Scientist: An aspartate on a helix of the putative transcriptional regulator pdtaR sits between a hydrophobic patch and other acidic side chains. What does our minibinder put against it?

The target is MTSANDAAGSPRRILIIEDEVLIGVLLEDMLMDLGYQVVDTVARIEDAAARVATSDFDAAVLDLNLNGQSSLPVADILISRNVPLIFVTGYGAQGLPARYQTVPVLQKPFRQEDLERHLKAVFAGA

The starting binder is QSEEEYEEIKEQAELLIKRLKKRKDERSAKLLKKLYDKLKEKYGEDEEFREIIEEVKEEFLKQ

Colleague: All the structures and outcomes here are computed predictions, untested by experiment. That aspartate, target D29, forms salt bridges with binder R19 and R23 on helix 1 and R27 on helix 2. Binder L16, L31, L35 and L39 cover the target's hydrophobic V21, L22, V25 and L26. Each step mutates the parent, meaning the best binder so far.

Scientist: Which direction does binding move with R19L and F49E?

Colleague: Sharply downward, by prediction. R19 bridges to target D29 and hydrogen-bonds to target Q112, which leucine cannot do. F49, on helix 3, only grazes target L22, but a charge there may disturb the binder's core. No reliable pose emerges to separate these possibilities.

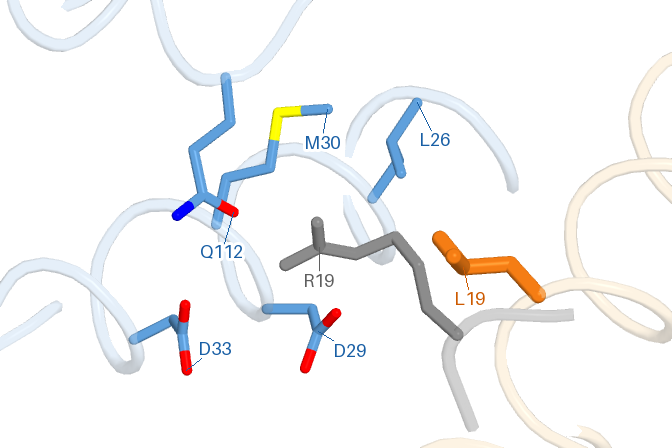
R19L, with the old side chain gray, the new one orange, and target residues including D29, M30 and Q112 blue. These views use one predicted model apiece and draw its polar contacts as dashes; only those that persist from model to model count as bonds in the text.

Scientist: Would the binder bind better or worse after R27A?

Colleague: Worse, as modelled. R27 pairs with target D29 and D33, lies against target M32 and hydrogen-bonds to its backbone. Alanine merely brushes that methionine, so the arginine's reach and charge probably matter.

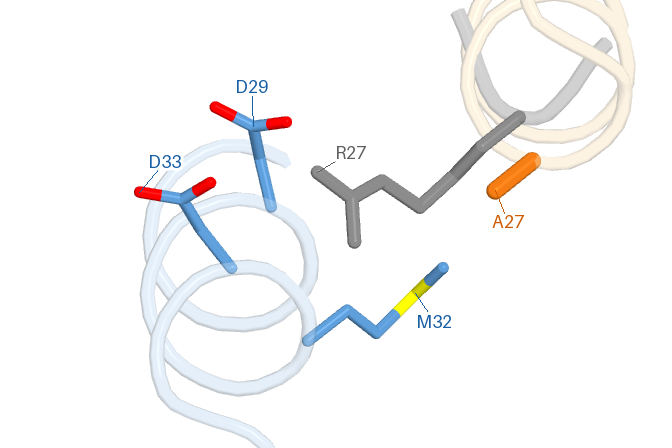
R27A beside target D29, M32 and D33.

Scientist: E4R together with R27A: keep or toss?

Colleague: Toss; predicted binding worsens. Position 27 loses its salt bridges again. On helix 1, E4 rests against target Y91, whereas R4 finds no lasting partner.

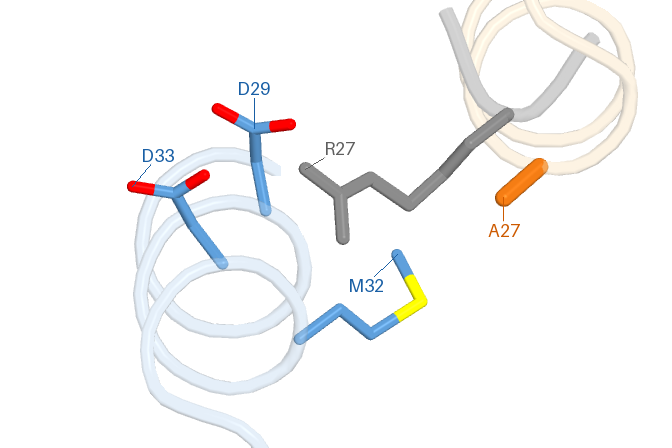
R27A with target D29, M32 and D33.

Scientist: Do E8K and K38I improve complementarity with the target?

Colleague: No, computed binding weakens. On helix 1, E8 touches target K108 and hydrogen-bonds to the backbone of target Y91; K8 bonds to that of target G90 instead. On helix 2, I38 meets target V21 as the lysine does, but binder L31 and L35 lose some packing. Either mutation could be responsible.

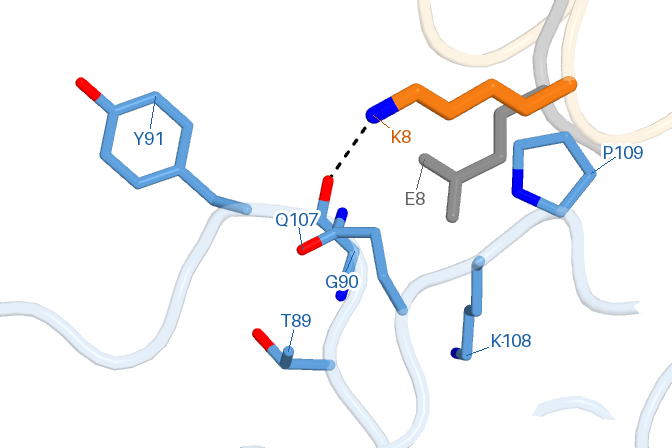
E8K near target G90, Y91 and K108.

Scientist: Where does binding go with R19K, L31N and L39I?

Colleague: Downward, in the prediction. K19 retains target D29 and Q112 and adds D33. However, L31 nestles among target V25, E28, D29 and M32, while asparagine offers only a hydrogen bond to D29. I39 gives up target V21 and scarcely reaches L22. Lost hydrophobic packing is a plausible cause.

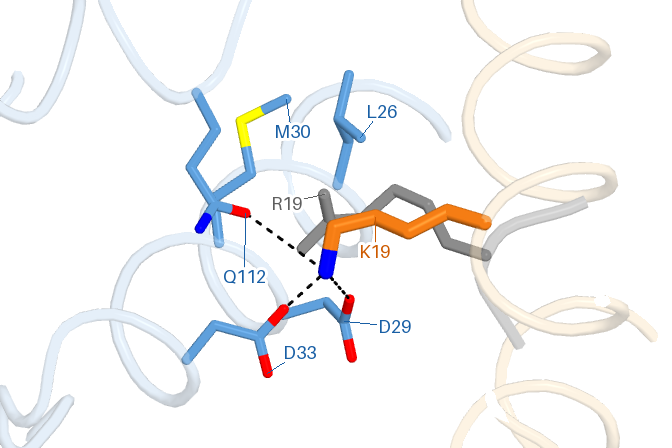
R19K facing target D29, D33 and Q112.

Scientist: Better or worse after E4R, E8K and L16I?

Colleague: Worse, the prediction says. R4 loses target Y91, and K8 trades its old partners for a salt bridge with target E20. In the middle of helix 1, L16 covers target V25 and L26, whereas isoleucine meets only L22. Its branch near the backbone may fit poorly, though this step doesn't isolate that.

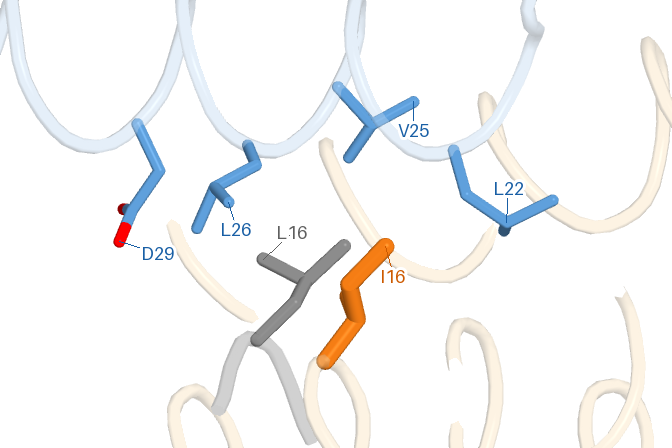
L16I among target L22, V25 and L26.

Scientist: Keep or toss E4L, E8P and L20F?

Colleague: Either; expected binding is about the same, so the parent stays. Positions 4 and 8 let go of target Y91 and K108. Further along helix 1, L20 just skims target D29, while phenylalanine leans on both V25 and D29. That gain may offset the losses, or the start of the helix may contribute little.

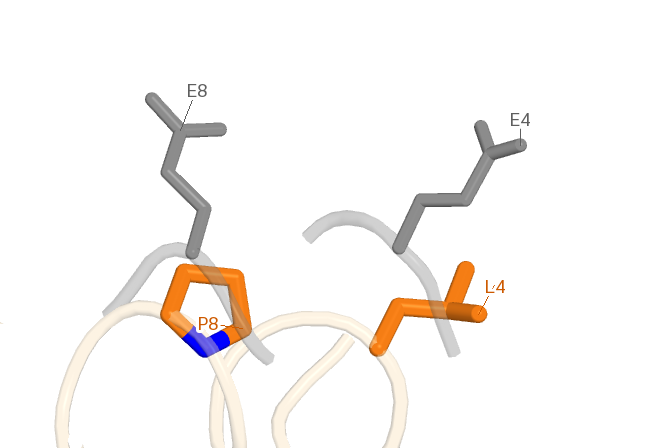
E8P and E4L, with the old binder laid onto the new pose and no target residue close enough to draw.

Scientist: Do L16T and L39F make a better fit?

Colleague: No, modelled binding declines. The smaller, more polar T16 holds target L26 but loses V25, and F39 holds target L22 but loses V21. Both leave the hydrophobic patch less covered, which new salt bridges to target D33 apparently cannot make up for.

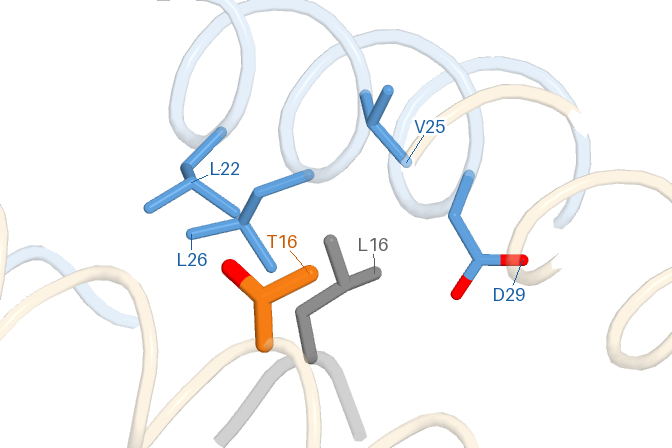
L16T beside target L22, V25 and L26.

Scientist: Which way does binding move with R27E, L31V and F49I?

Colleague: Down, as computed. E27 loses the arginine's contacts and brings negative charge toward target D29 and D33, which probably repel it. The shorter V31 hardly reaches target V25 and D29, and I49 loses the faint touch on target L22.

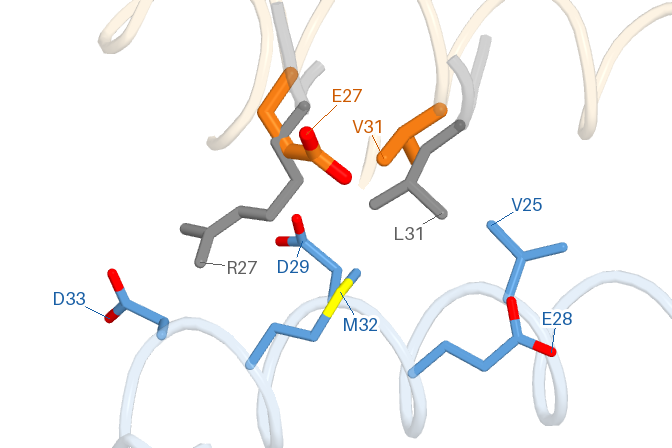
L31V and R27E with target V25, E28, D29, M32 and D33.

Scientist: Would binding be stronger or weaker after E5D and R27K?

Colleague: Weaker, by prediction. Position 5, on helix 1, has no stable target contact either way. K27 still lies against target M32 but loses the backbone hydrogen bond and the bridges to target D29 and D33. This suggests that arginine's broad, hydrogen-bonding tip supplies more than charge.

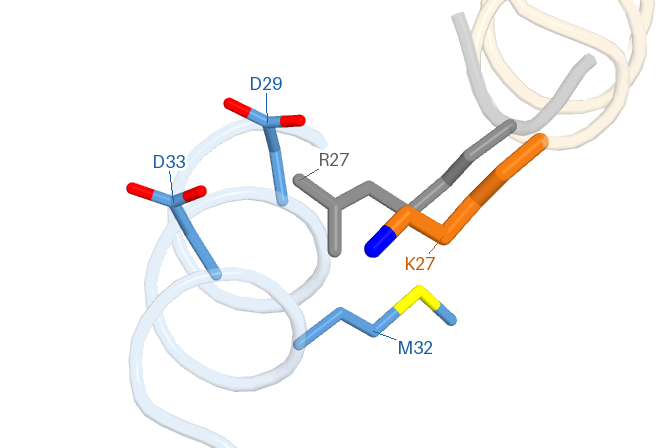
R27K next to target D29, M32 and D33.

Scientist: E8K, R23K and E55R: keep or toss?

Colleague: Keep; predicted binding improves, and this becomes the parent. K8 exchanges target Y91 and K108 for a salt bridge with E20. K23 preserves the bridge to target D29 and adds D33. Position 55, on helix 3, stays off the interface. Extra positive charge may suit this acidic site, but no single mutation earns the credit, and E8K also appears in losing combinations.

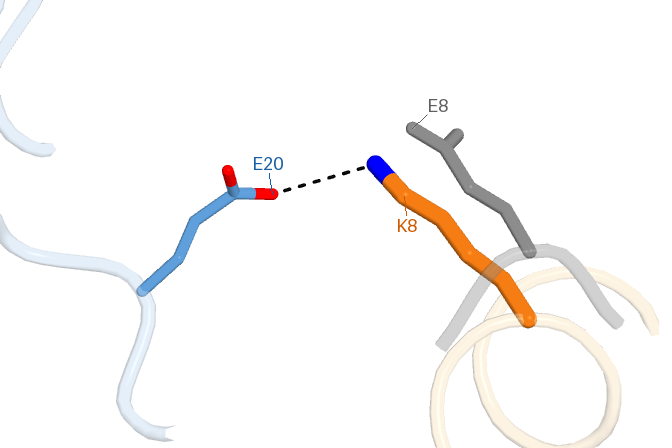
E8K and target E20, with the old binder laid onto the new pose.

Scientist: Do L20R and L39M improve complementarity?

Colleague: No, computed binding is far worse. L20 rests on target D29 in this parent; R20 bridges to target D29 and D33, while binder K23 loses its bridge to the former. M39 shifts from target V21 to L22. Perhaps another cation crowds acids that already have partners, though the contacts don't clearly explain so large a drop.

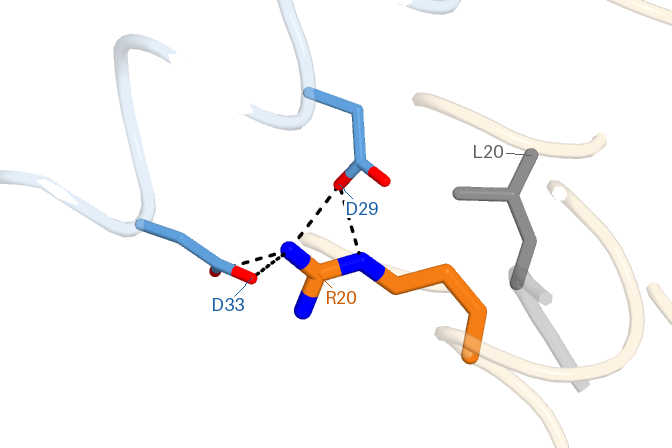
L20R facing target D29 and D33.

Scientist: Which direction does binding take with L16I alone?

Colleague: Downward, as modelled. Leucine now spans target L22, V25 and L26, and isoleucine retains only L22. The two side chains match in size, so shape is the likely reason.

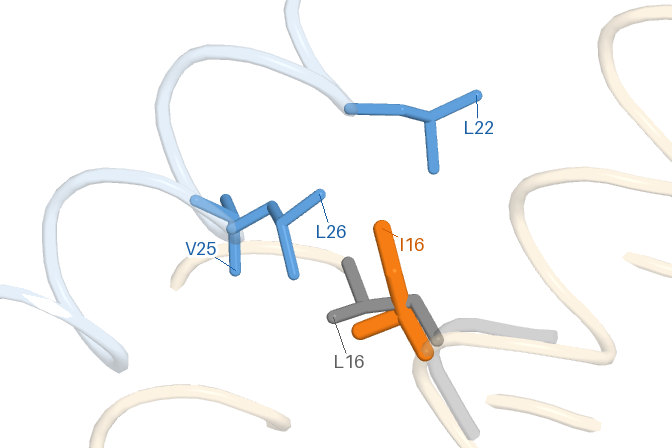
L16I against target L22, V25 and L26.

Scientist: Would the binder do better or worse with K24G?

Colleague: Better, in the prediction, so G24 is carried forward. Neither residue steadily touches the target, and contacts don't explain the gain. The position lies in the loop between helices 1 and 2, where glycine might ease the turn.

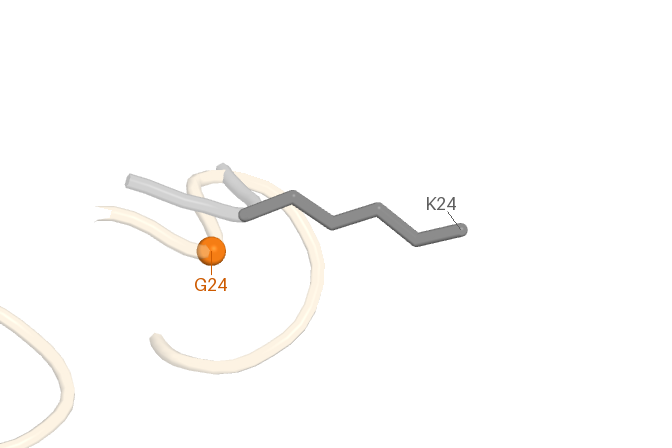
K24G, with no target residue near enough to draw.

Scientist: D37R with F60A: keep or toss?

Colleague: Keep; expected binding improves, and both join the parent. Position 37 on helix 2 and position 60 on helix 3 lack persistent target contacts before and after. Overall charge or helix packing could be involved, but that is conjecture.

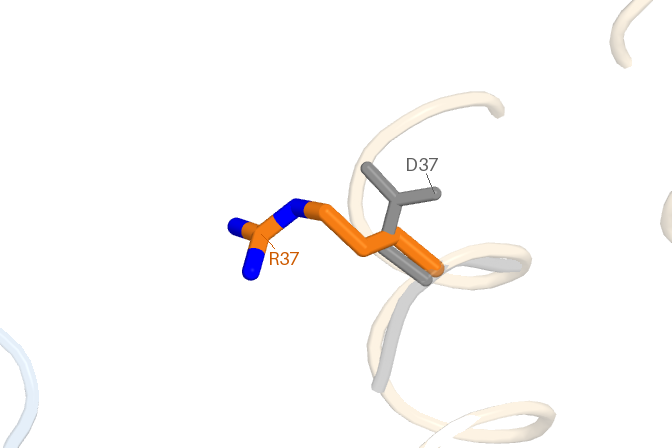
D37R, with no target residue within drawing distance.

Scientist: Do K23N, R27V and K42L suit the target better?

Colleague: No, predicted binding falls steeply, and the binder's placement becomes uncertain. In the parent, K23 and R27 both pair with target D29 and D33, while K42, on helix 2, touches target V21 and hydrogen-bonds to the backbone of target D19. Removing these charges together probably loosens both ends of the interface.

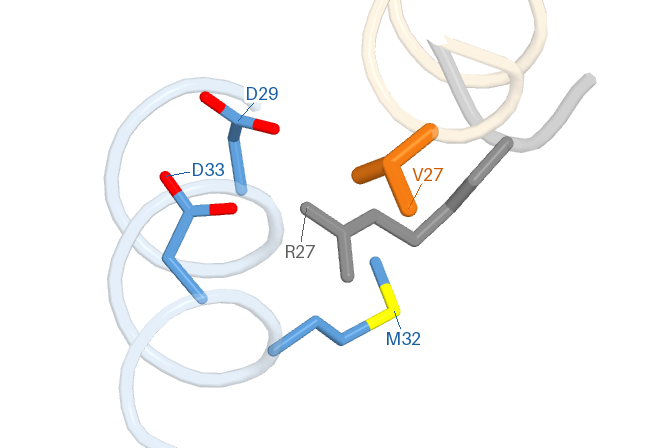
R27V near target D29, M32 and D33, with the variant laid onto the earlier design's pose.

Scientist: Where does binding move with K34E and L35I?

Colleague: Far downward, as computed. On helix 2, K34 forms a salt bridge with target E28; glutamate loses it and may be repelled. I35 keeps leucine's partners, target L22 and V25. The charge reversal is the likelier cause, although it isn't tested alone.

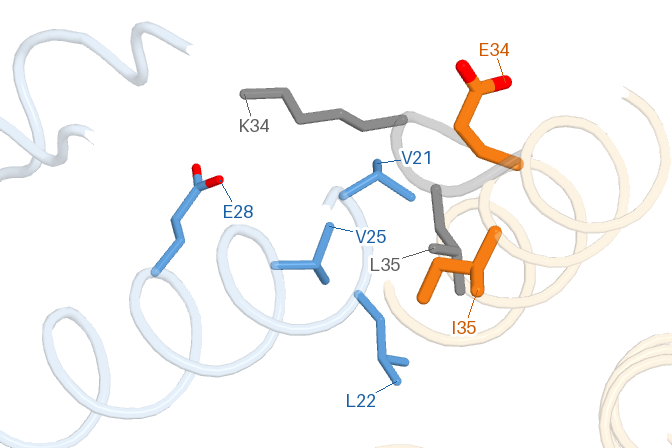
L35I and K34E with target V21, L22, V25 and E28.

Scientist: Which design comes out best overall?

Colleague: The one carrying E8K, R23K, K24G, D37R, E55R and F60A. It is predicted to bind far better than the start, with a confidently modelled interface.

Its sequence is QSEEEYEKIKEQAELLIKRLKKKGDERSAKLLKKLYRKLKEKYGEDEEFREIIERVKEEALKQ

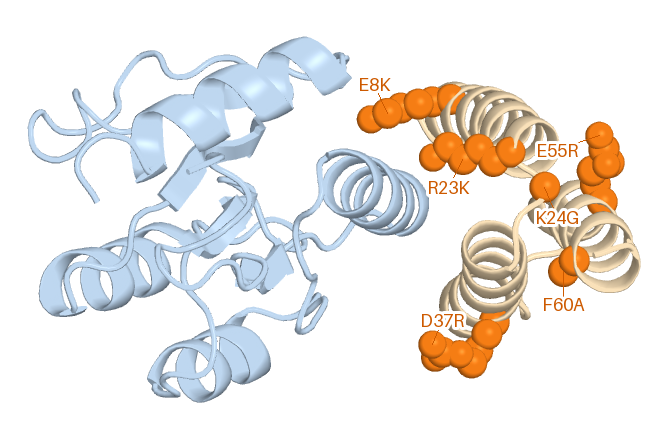
The final complex, with the target pale blue, the binder pale orange and side chains that differ from the start as orange spheres.

Scientist: So what does this target want from a binder?

Colleague: The predictions favor a hydrophobic center bordered by positive charge. Binder L16, L31, L35 and L39 cover the patch of target V21, L22, V25 and L26, with the clearest case for leucine at position 16. Binder R19, K23 and R27 engage target D29 and D33, with arginine apparently preferred at 27. Binder K34 pairs with target E28, and binder K42 reaches the backbone of target D19. Changes away from the interface, such as the loop glycine, can also help.

The predictions disfavor isoleucine at 16 and alanine at 27. With less certainty, because those mutations come in groups, they also argue against shorter or polar replacements for the central leucines, removing or reversing the bordering positive charges, and crowding in another arginine at position 20.